# Reshaping a minibinder for integration host factor subunit beta

The target is Integration host factor subunit beta.

Target sequence: MRKADLINQISDKTGIPKVDVLVTLETMFKEVKSSLAAGENIYIRGFGSFITKKRAAKIGRNIKKNIAVEIPEHFIPAFKPAKEFMQEIKSSKNIKENSEKGDENEEMA

Starting binder: LSPRLRRLLRLLERAGRELTRAMQRAFSPEEAGPRADREMEAAMVKWMYLFLTYKTVKEAEAAQ

Predicted starting complex, target first:
Amino acid sequence: MRKADLINQISDKTGIPKVDVLVTLETMFKEVKSSLAAGENIYIRGFGSFITKKRAAKIGRNIKKNIAVEIPEHFIPAFKPAKEFMQEIKSSKNIKENSEKGDENEEMA
Amino acid sequence: LSPRLRRLLRLLERAGRELTRAMQRAFSPEEAGPRADREMEAAMVKWMYLFLTYKTVKEAEAAQ
Repeated sequence: MRKADLINQISDKTGIPKVDVLVTLETMFKEVKSSLAAGENIYIRGFGSFITKKRAAKIGRNIKKNIAVEIPEHFIPAFKPAKEFMQEIKSSKNIKENSEKGDENEEMA
Repeated sequence: LSPRLRRLLRLLERAGRELTRAMQRAFSPEEAGPRADREMEAAMVKWMYLFLTYKTVKEAEAAQ
């Protein structure tokens, strides 16, 4: 899967020139990265969410040196597909450890 | 649920997990760097491509 394939698909459907689609996508990728680095979540209705999860400080191991090291509090990024996709995917099995995240935001399709 | 849409949903699920892993590598002190950034971008592109494909097929099948 190449970026050019995505650009072509968008350009063909919208009539937007490929160079403009490319700039838009690259800017979006950079903004997602910078927002997550700042600890800011991004919620996009009907698409999904780029979020961070807080990890508490703990003592870990440096596998190479087999010594204890302090792992400070930090944020771990994740991508969560929109609730409608999650419901379809779960239809074959009900695994329920984080099913509540999407309920607080109502989404119009 | 058509077999085509079901297959696309499975691909989207896998691509979503791959995207989360690539994001975690890009922000990992051990893995961060230009290569991890490129892998994160590639995973985002893959997910977006599958997302658009799913939406297109879903709309086409709903019109029938």

Every structure and binding outcome here is a computed prediction, not a measurement.

## Trial 1

The binder takes K to P at position 46, M to E at 48 and F to W at 51. The bottom line is far poorer predicted binding, with no reliable pose. M48 normally nestles among the target's L6, L25, M28, F29 and F47, a greasy pocket ill suited to a charge. Proline may also disrupt the second helix, and tryptophan may crowd the target's F47 and F85.

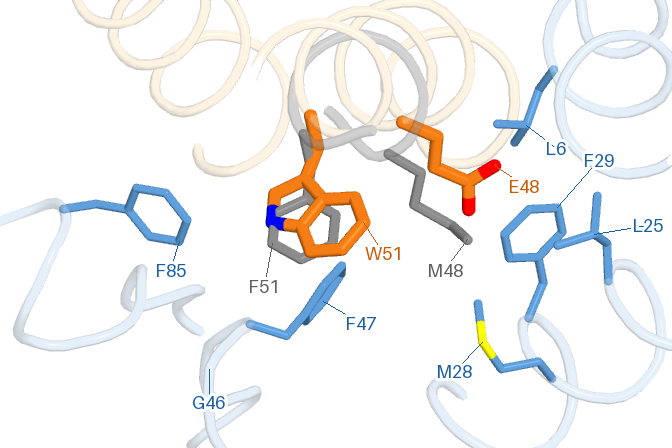
Substitutions at 48 and 51 (old gray, new orange), overlaid on the earlier pose near target L6, M28, F47 and F85 (blue). Here and below, any dashes link polar atoms that lie close in one sampled model; only those that persist from model to model count as bonds in the text.

## Trial 2

Next come G to A at position 16 and W to M at 47. The model suggests higher affinity, making this the running best. Glycine only grazes the target's F79, whereas alanine, which also suits helices better, rests against F79 and P81. Methionine keeps the target's F47 and F79 but gives up P81. Either substitution could explain the gain.

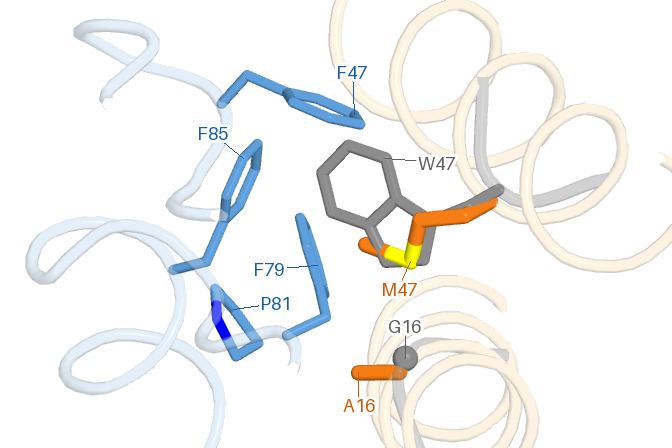
Substitutions at 16 and 47 beside target F47, F79 and P81.

## Trial 3

A lone substitution, M to F at position 47, strengthens predicted binding and is kept. Phenylalanine holds the target's F47 and F79 and recovers P81. A rigid ring probably fills this aromatic patch better than a flexible chain.

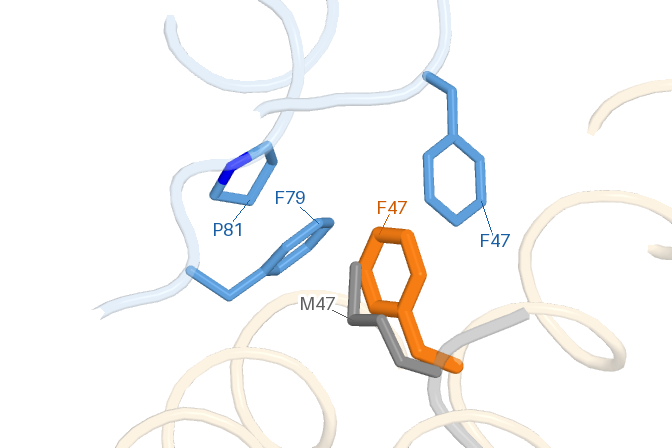
M to F at position 47, with target F47, F79 and P81.

## Trial 4

With R to Y at position 7 and K to H at 55, the binder is predicted to outperform the running best, and replaces it. Neither residue at 7 touches the target consistently. K55 merely brushes the target's E84 and F85, while histidine settles against F85, a plausible but unisolated source of the gain.

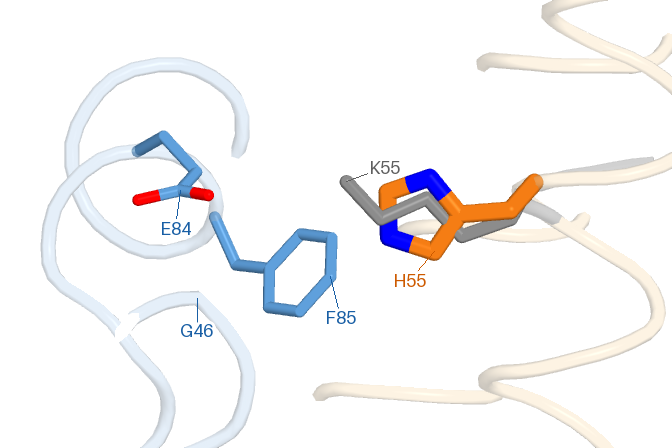
K to H at position 55, near target E84 and F85.

## Trial 5

The effect of R to V at position 10, L to F at 19 and F to P at 51 on predicted binding is strongly negative. No dependable pose emerges. Proline is the likeliest culprit, since it removes the ring lying against the target's G46, F47 and F85 and interrupts the helix's backbone hydrogen bonds.

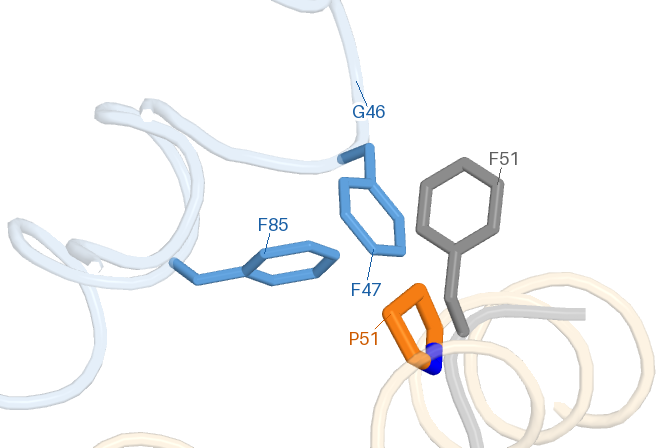
F to P at position 51, near target G46, F47 and F85.

## Trial 6

R to Q at position 10, F to Y at 27 and E to Q at 41 face the running best, which holds a large predicted advantage. F27 sits among the target's K33, L36, A37 and P77; tyrosine retains only P77, perhaps because its hydroxyl fits poorly. Q41 trades a salt bridge to the target's K3 for a hydrogen bond to E26. Position 10 has little contact to lose.

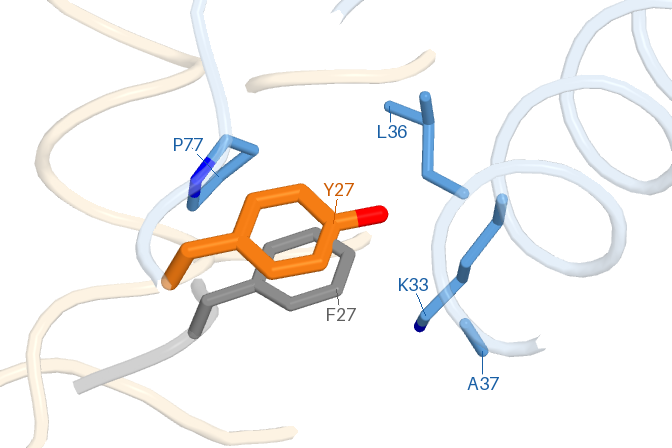
F to Y at position 27, with target K33, L36, A37 and P77.

## Trial 7

For L to M at position 1, L to E at 9 and Y to F at 54, the bottom line is essentially unaffected predicted binding. None is kept. Position 9 leaves the target's E88 and only skims E84 and F85, while position 1 loses a faint contact. F54 still meets the target's F85, so its hydroxyl seems dispensable here.

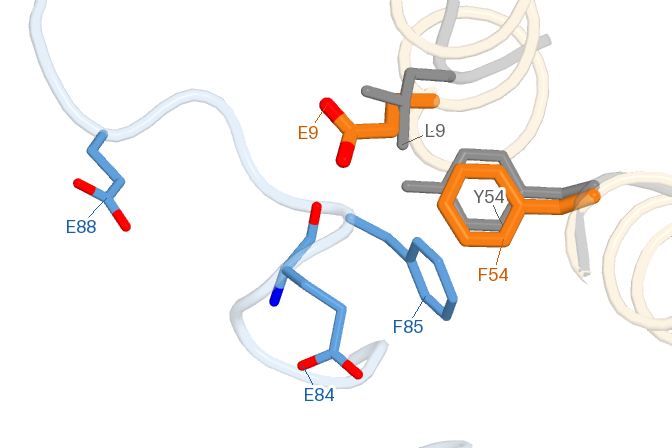
Substitutions at 9 and 54, near target E84, F85 and E88.

## Trial 8

The model suggests that L to S at position 12 and A to G at 32 leave affinity about where it was, so the running best stays. Serine still touches the target's F85, and loop position 32 makes no lasting contact. Elsewhere, the binder's L9 and F47 reach F85 as H55 lets go, possibly offsetting the smaller side chain.

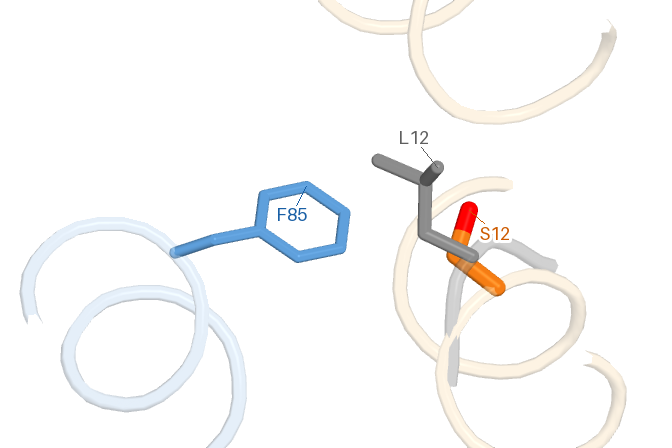
L to S at position 12, beside target F85.

## Trial 9

Combining M to Q at position 44 with Y to F at 54 sharply weakens predicted binding, leaving the pose uncertain. Since F54 is tolerated in trial 7, suspicion falls on glutamine. M44 lies against the target's F29, V32 and F50, where a polar amide would probably lack hydrogen-bond partners.

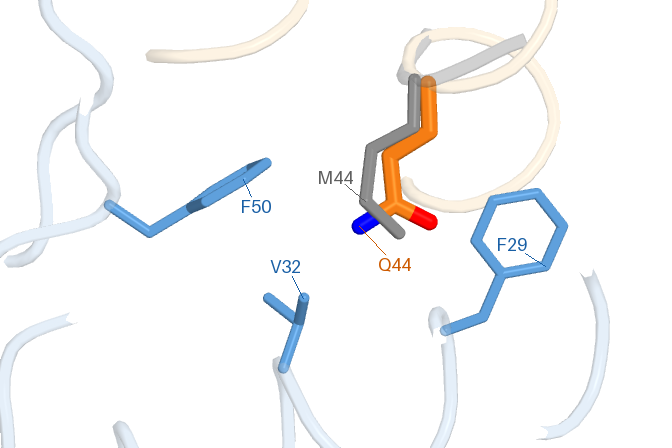
M to Q at position 44, overlaid on the earlier pose with target F29, V32 and F50.

## Trial 10

With F to V at position 47, M to W at 48 and Y to H at 49, the binder is predicted to fall far short of the running best. Valine no longer reaches the target's P81, and tryptophan loses L25. Histidine hydrogen-bonds to the target's Q9 but abandons tyrosine's broad contact with M1, D5 and L6. Staying hydrophobic at 47 and 48 may not suffice without the appropriate shape.

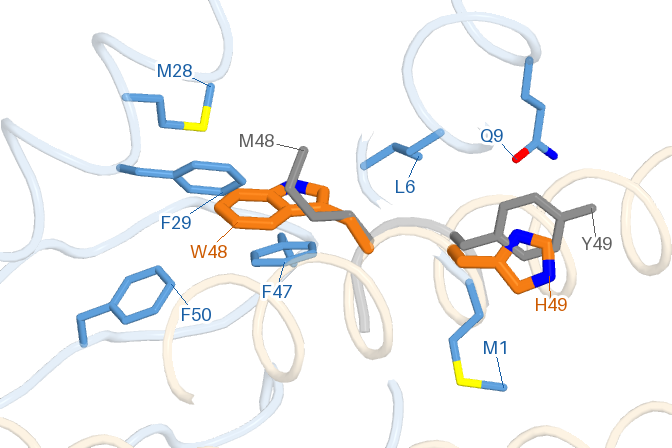
Substitutions at 48 and 49, near target M1, L6, Q9, M28 and F47.

## Trial 11

The predicted effect of V to L at position 45, F to K at 47 and F to R at 51 is heavily negative, and the binder cannot be placed with confidence. Charges replace the rings that meet the target's F47, F79 and F85, and burying them is probably costly. Leucine's own effect near the target's K3, L6 and F29 cannot be separated out.

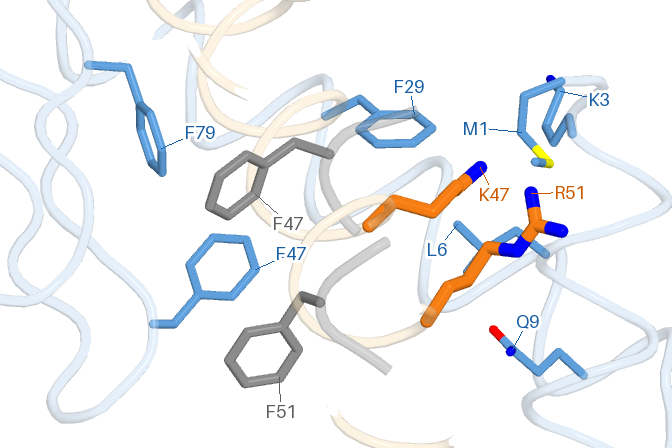
Substitutions at 47 and 51, overlaid on the earlier pose near target F47 and F79.

## Trial 12

Comparing Y to I at position 49 plus L to E at 52 with the running best, the predicted advantage goes to the running best. Isoleucine keeps the target's M1 and L6 but loses D5 and Q9. Glutamate swaps leucine's contact with the target's Q9 and I10 for a salt bridge to K13, which apparently cannot repay the lost packing.

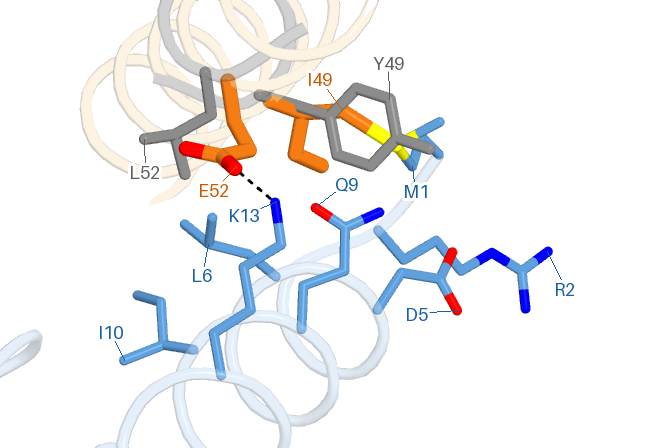
Substitutions at 49 and 52, near target M1, D5, L6, Q9, I10 and K13.

## Trial 13

The bottom line on L to M at position 1, R to K at 6 and E to R at 13 is improved predicted binding, and all carry forward. Positions 1 and 6 lose only glancing contacts. E13 touches the target's I89 and pairs with K93; arginine instead hydrogen-bonds to the F85 backbone and leans on M86. The binder's L9 and F47 also gain F85, though H55 loosens. Arginine's reach is a likely, though unproven, explanation.

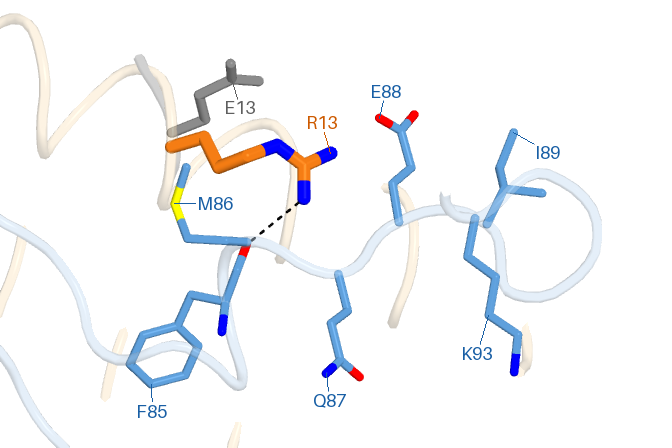
E to R at position 13, with target F85, M86, I89 and K93.

## Trial 14

The model suggests that F to W at position 51 and L to K at 52 leave affinity far lower, with no trustworthy pose. Tryptophan may be too bulky beside the target's F47 and F85. Lysine removes the leucine covering the target's Q9 and I10 and could repel K13.

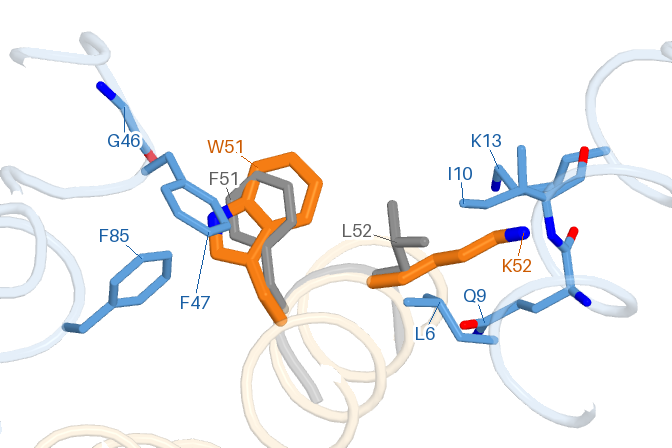
Substitutions at 51 and 52, overlaid on the earlier pose near target I10, K13, F47 and F85.

## Trial 15

Together, Y to I at position 54 and H to Y at 55 greatly weaken predicted binding. Isoleucine touches the target's F85 and I89 but loses tyrosine's hydrogen bond to E84. Y55 meets the target's F85 and hydrogen-bonds to E88. Meanwhile, the binder's R13 and F47 lose their hold on F85, which may outweigh the new contacts.

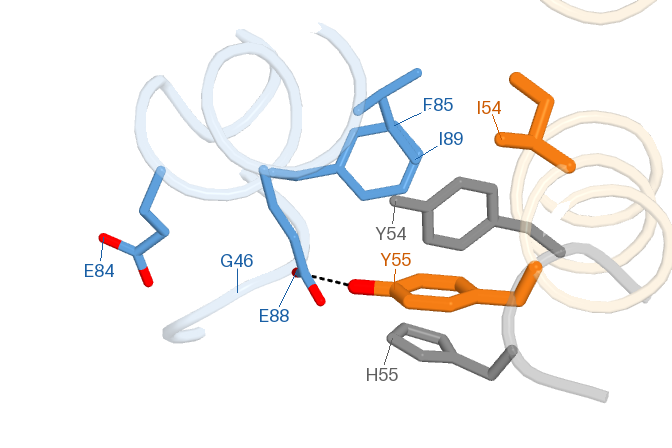
Substitutions at 54 and 55, near target E84, F85, E88 and I89.

## Trial 16

With L to F at position 19, Q to E at 24 and V to I at 45, the binder is predicted to trail the running best badly. F19 reaches the target's F50, but the binder's M23 loses it. Glutamate cannot donate glutamine's hydrogen bond to the target's P77 backbone, and isoleucine loses F29. The binder's R13 and F47 again release F85, so the damage may be shared.

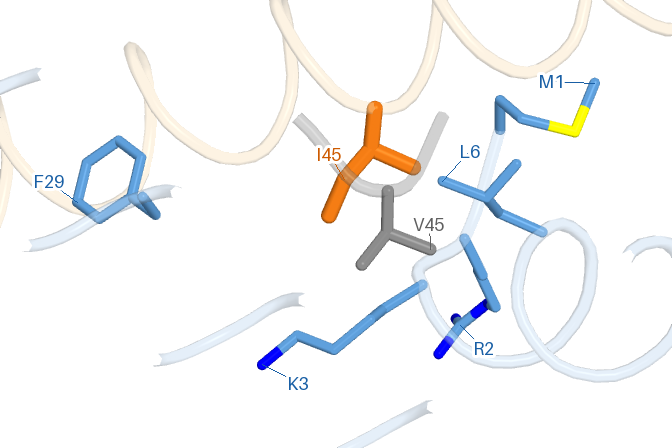
V to I at position 45, near target K3, L6 and F29.

## What this target wants

The overall best comes from trial 13 and is predicted to bind far better than the start, with a confident interface.

Final binder: MSPRLKYLLRLLRRAARELTRAMQRAFSPEEAGPRADREMEAAMVKFMYLFLTYHTVKEAEAAQ

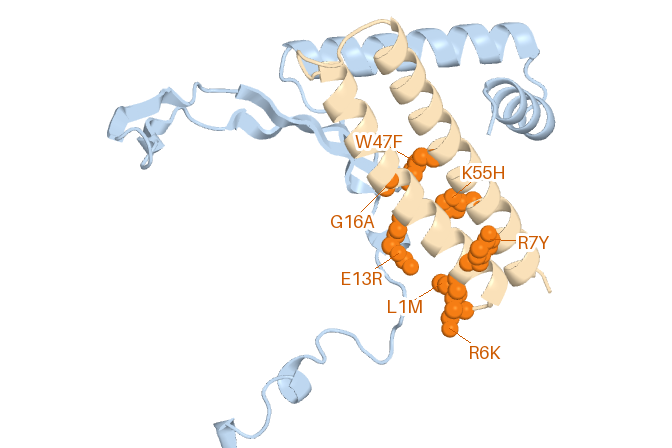
The final complex, with the target pale blue, the binder pale orange and changed side chains as orange spheres.

The predictions favor a closely fitted hydrophobic core. The binder's M44, V45 and M48 cover the surface around the target's L6 and F29, while its F47 and F51 meet the target's F47 and F85. Only phenylalanine over methionine at 47 is isolated as a gain; other preferences are inferred from combined substitutions.

Around that core, the predictions favor small A16 against the target's F79 and P81, F27 by L36, and Y49 and L52 along the target's first helix. A ring at 54 appears to suit the target's F85. The binder's R13, T20 and Q24 hydrogen-bond to target backbone, and its D37 and E41 pair with the target's K33 and K3. Binder positions 1, 9, 12 and 32 look more forgiving.

The modelled results argue against proline in the second helix, polar or charged side chains in the core, tryptophan at 48 or 51, and giving up packing for a salt bridge at 52.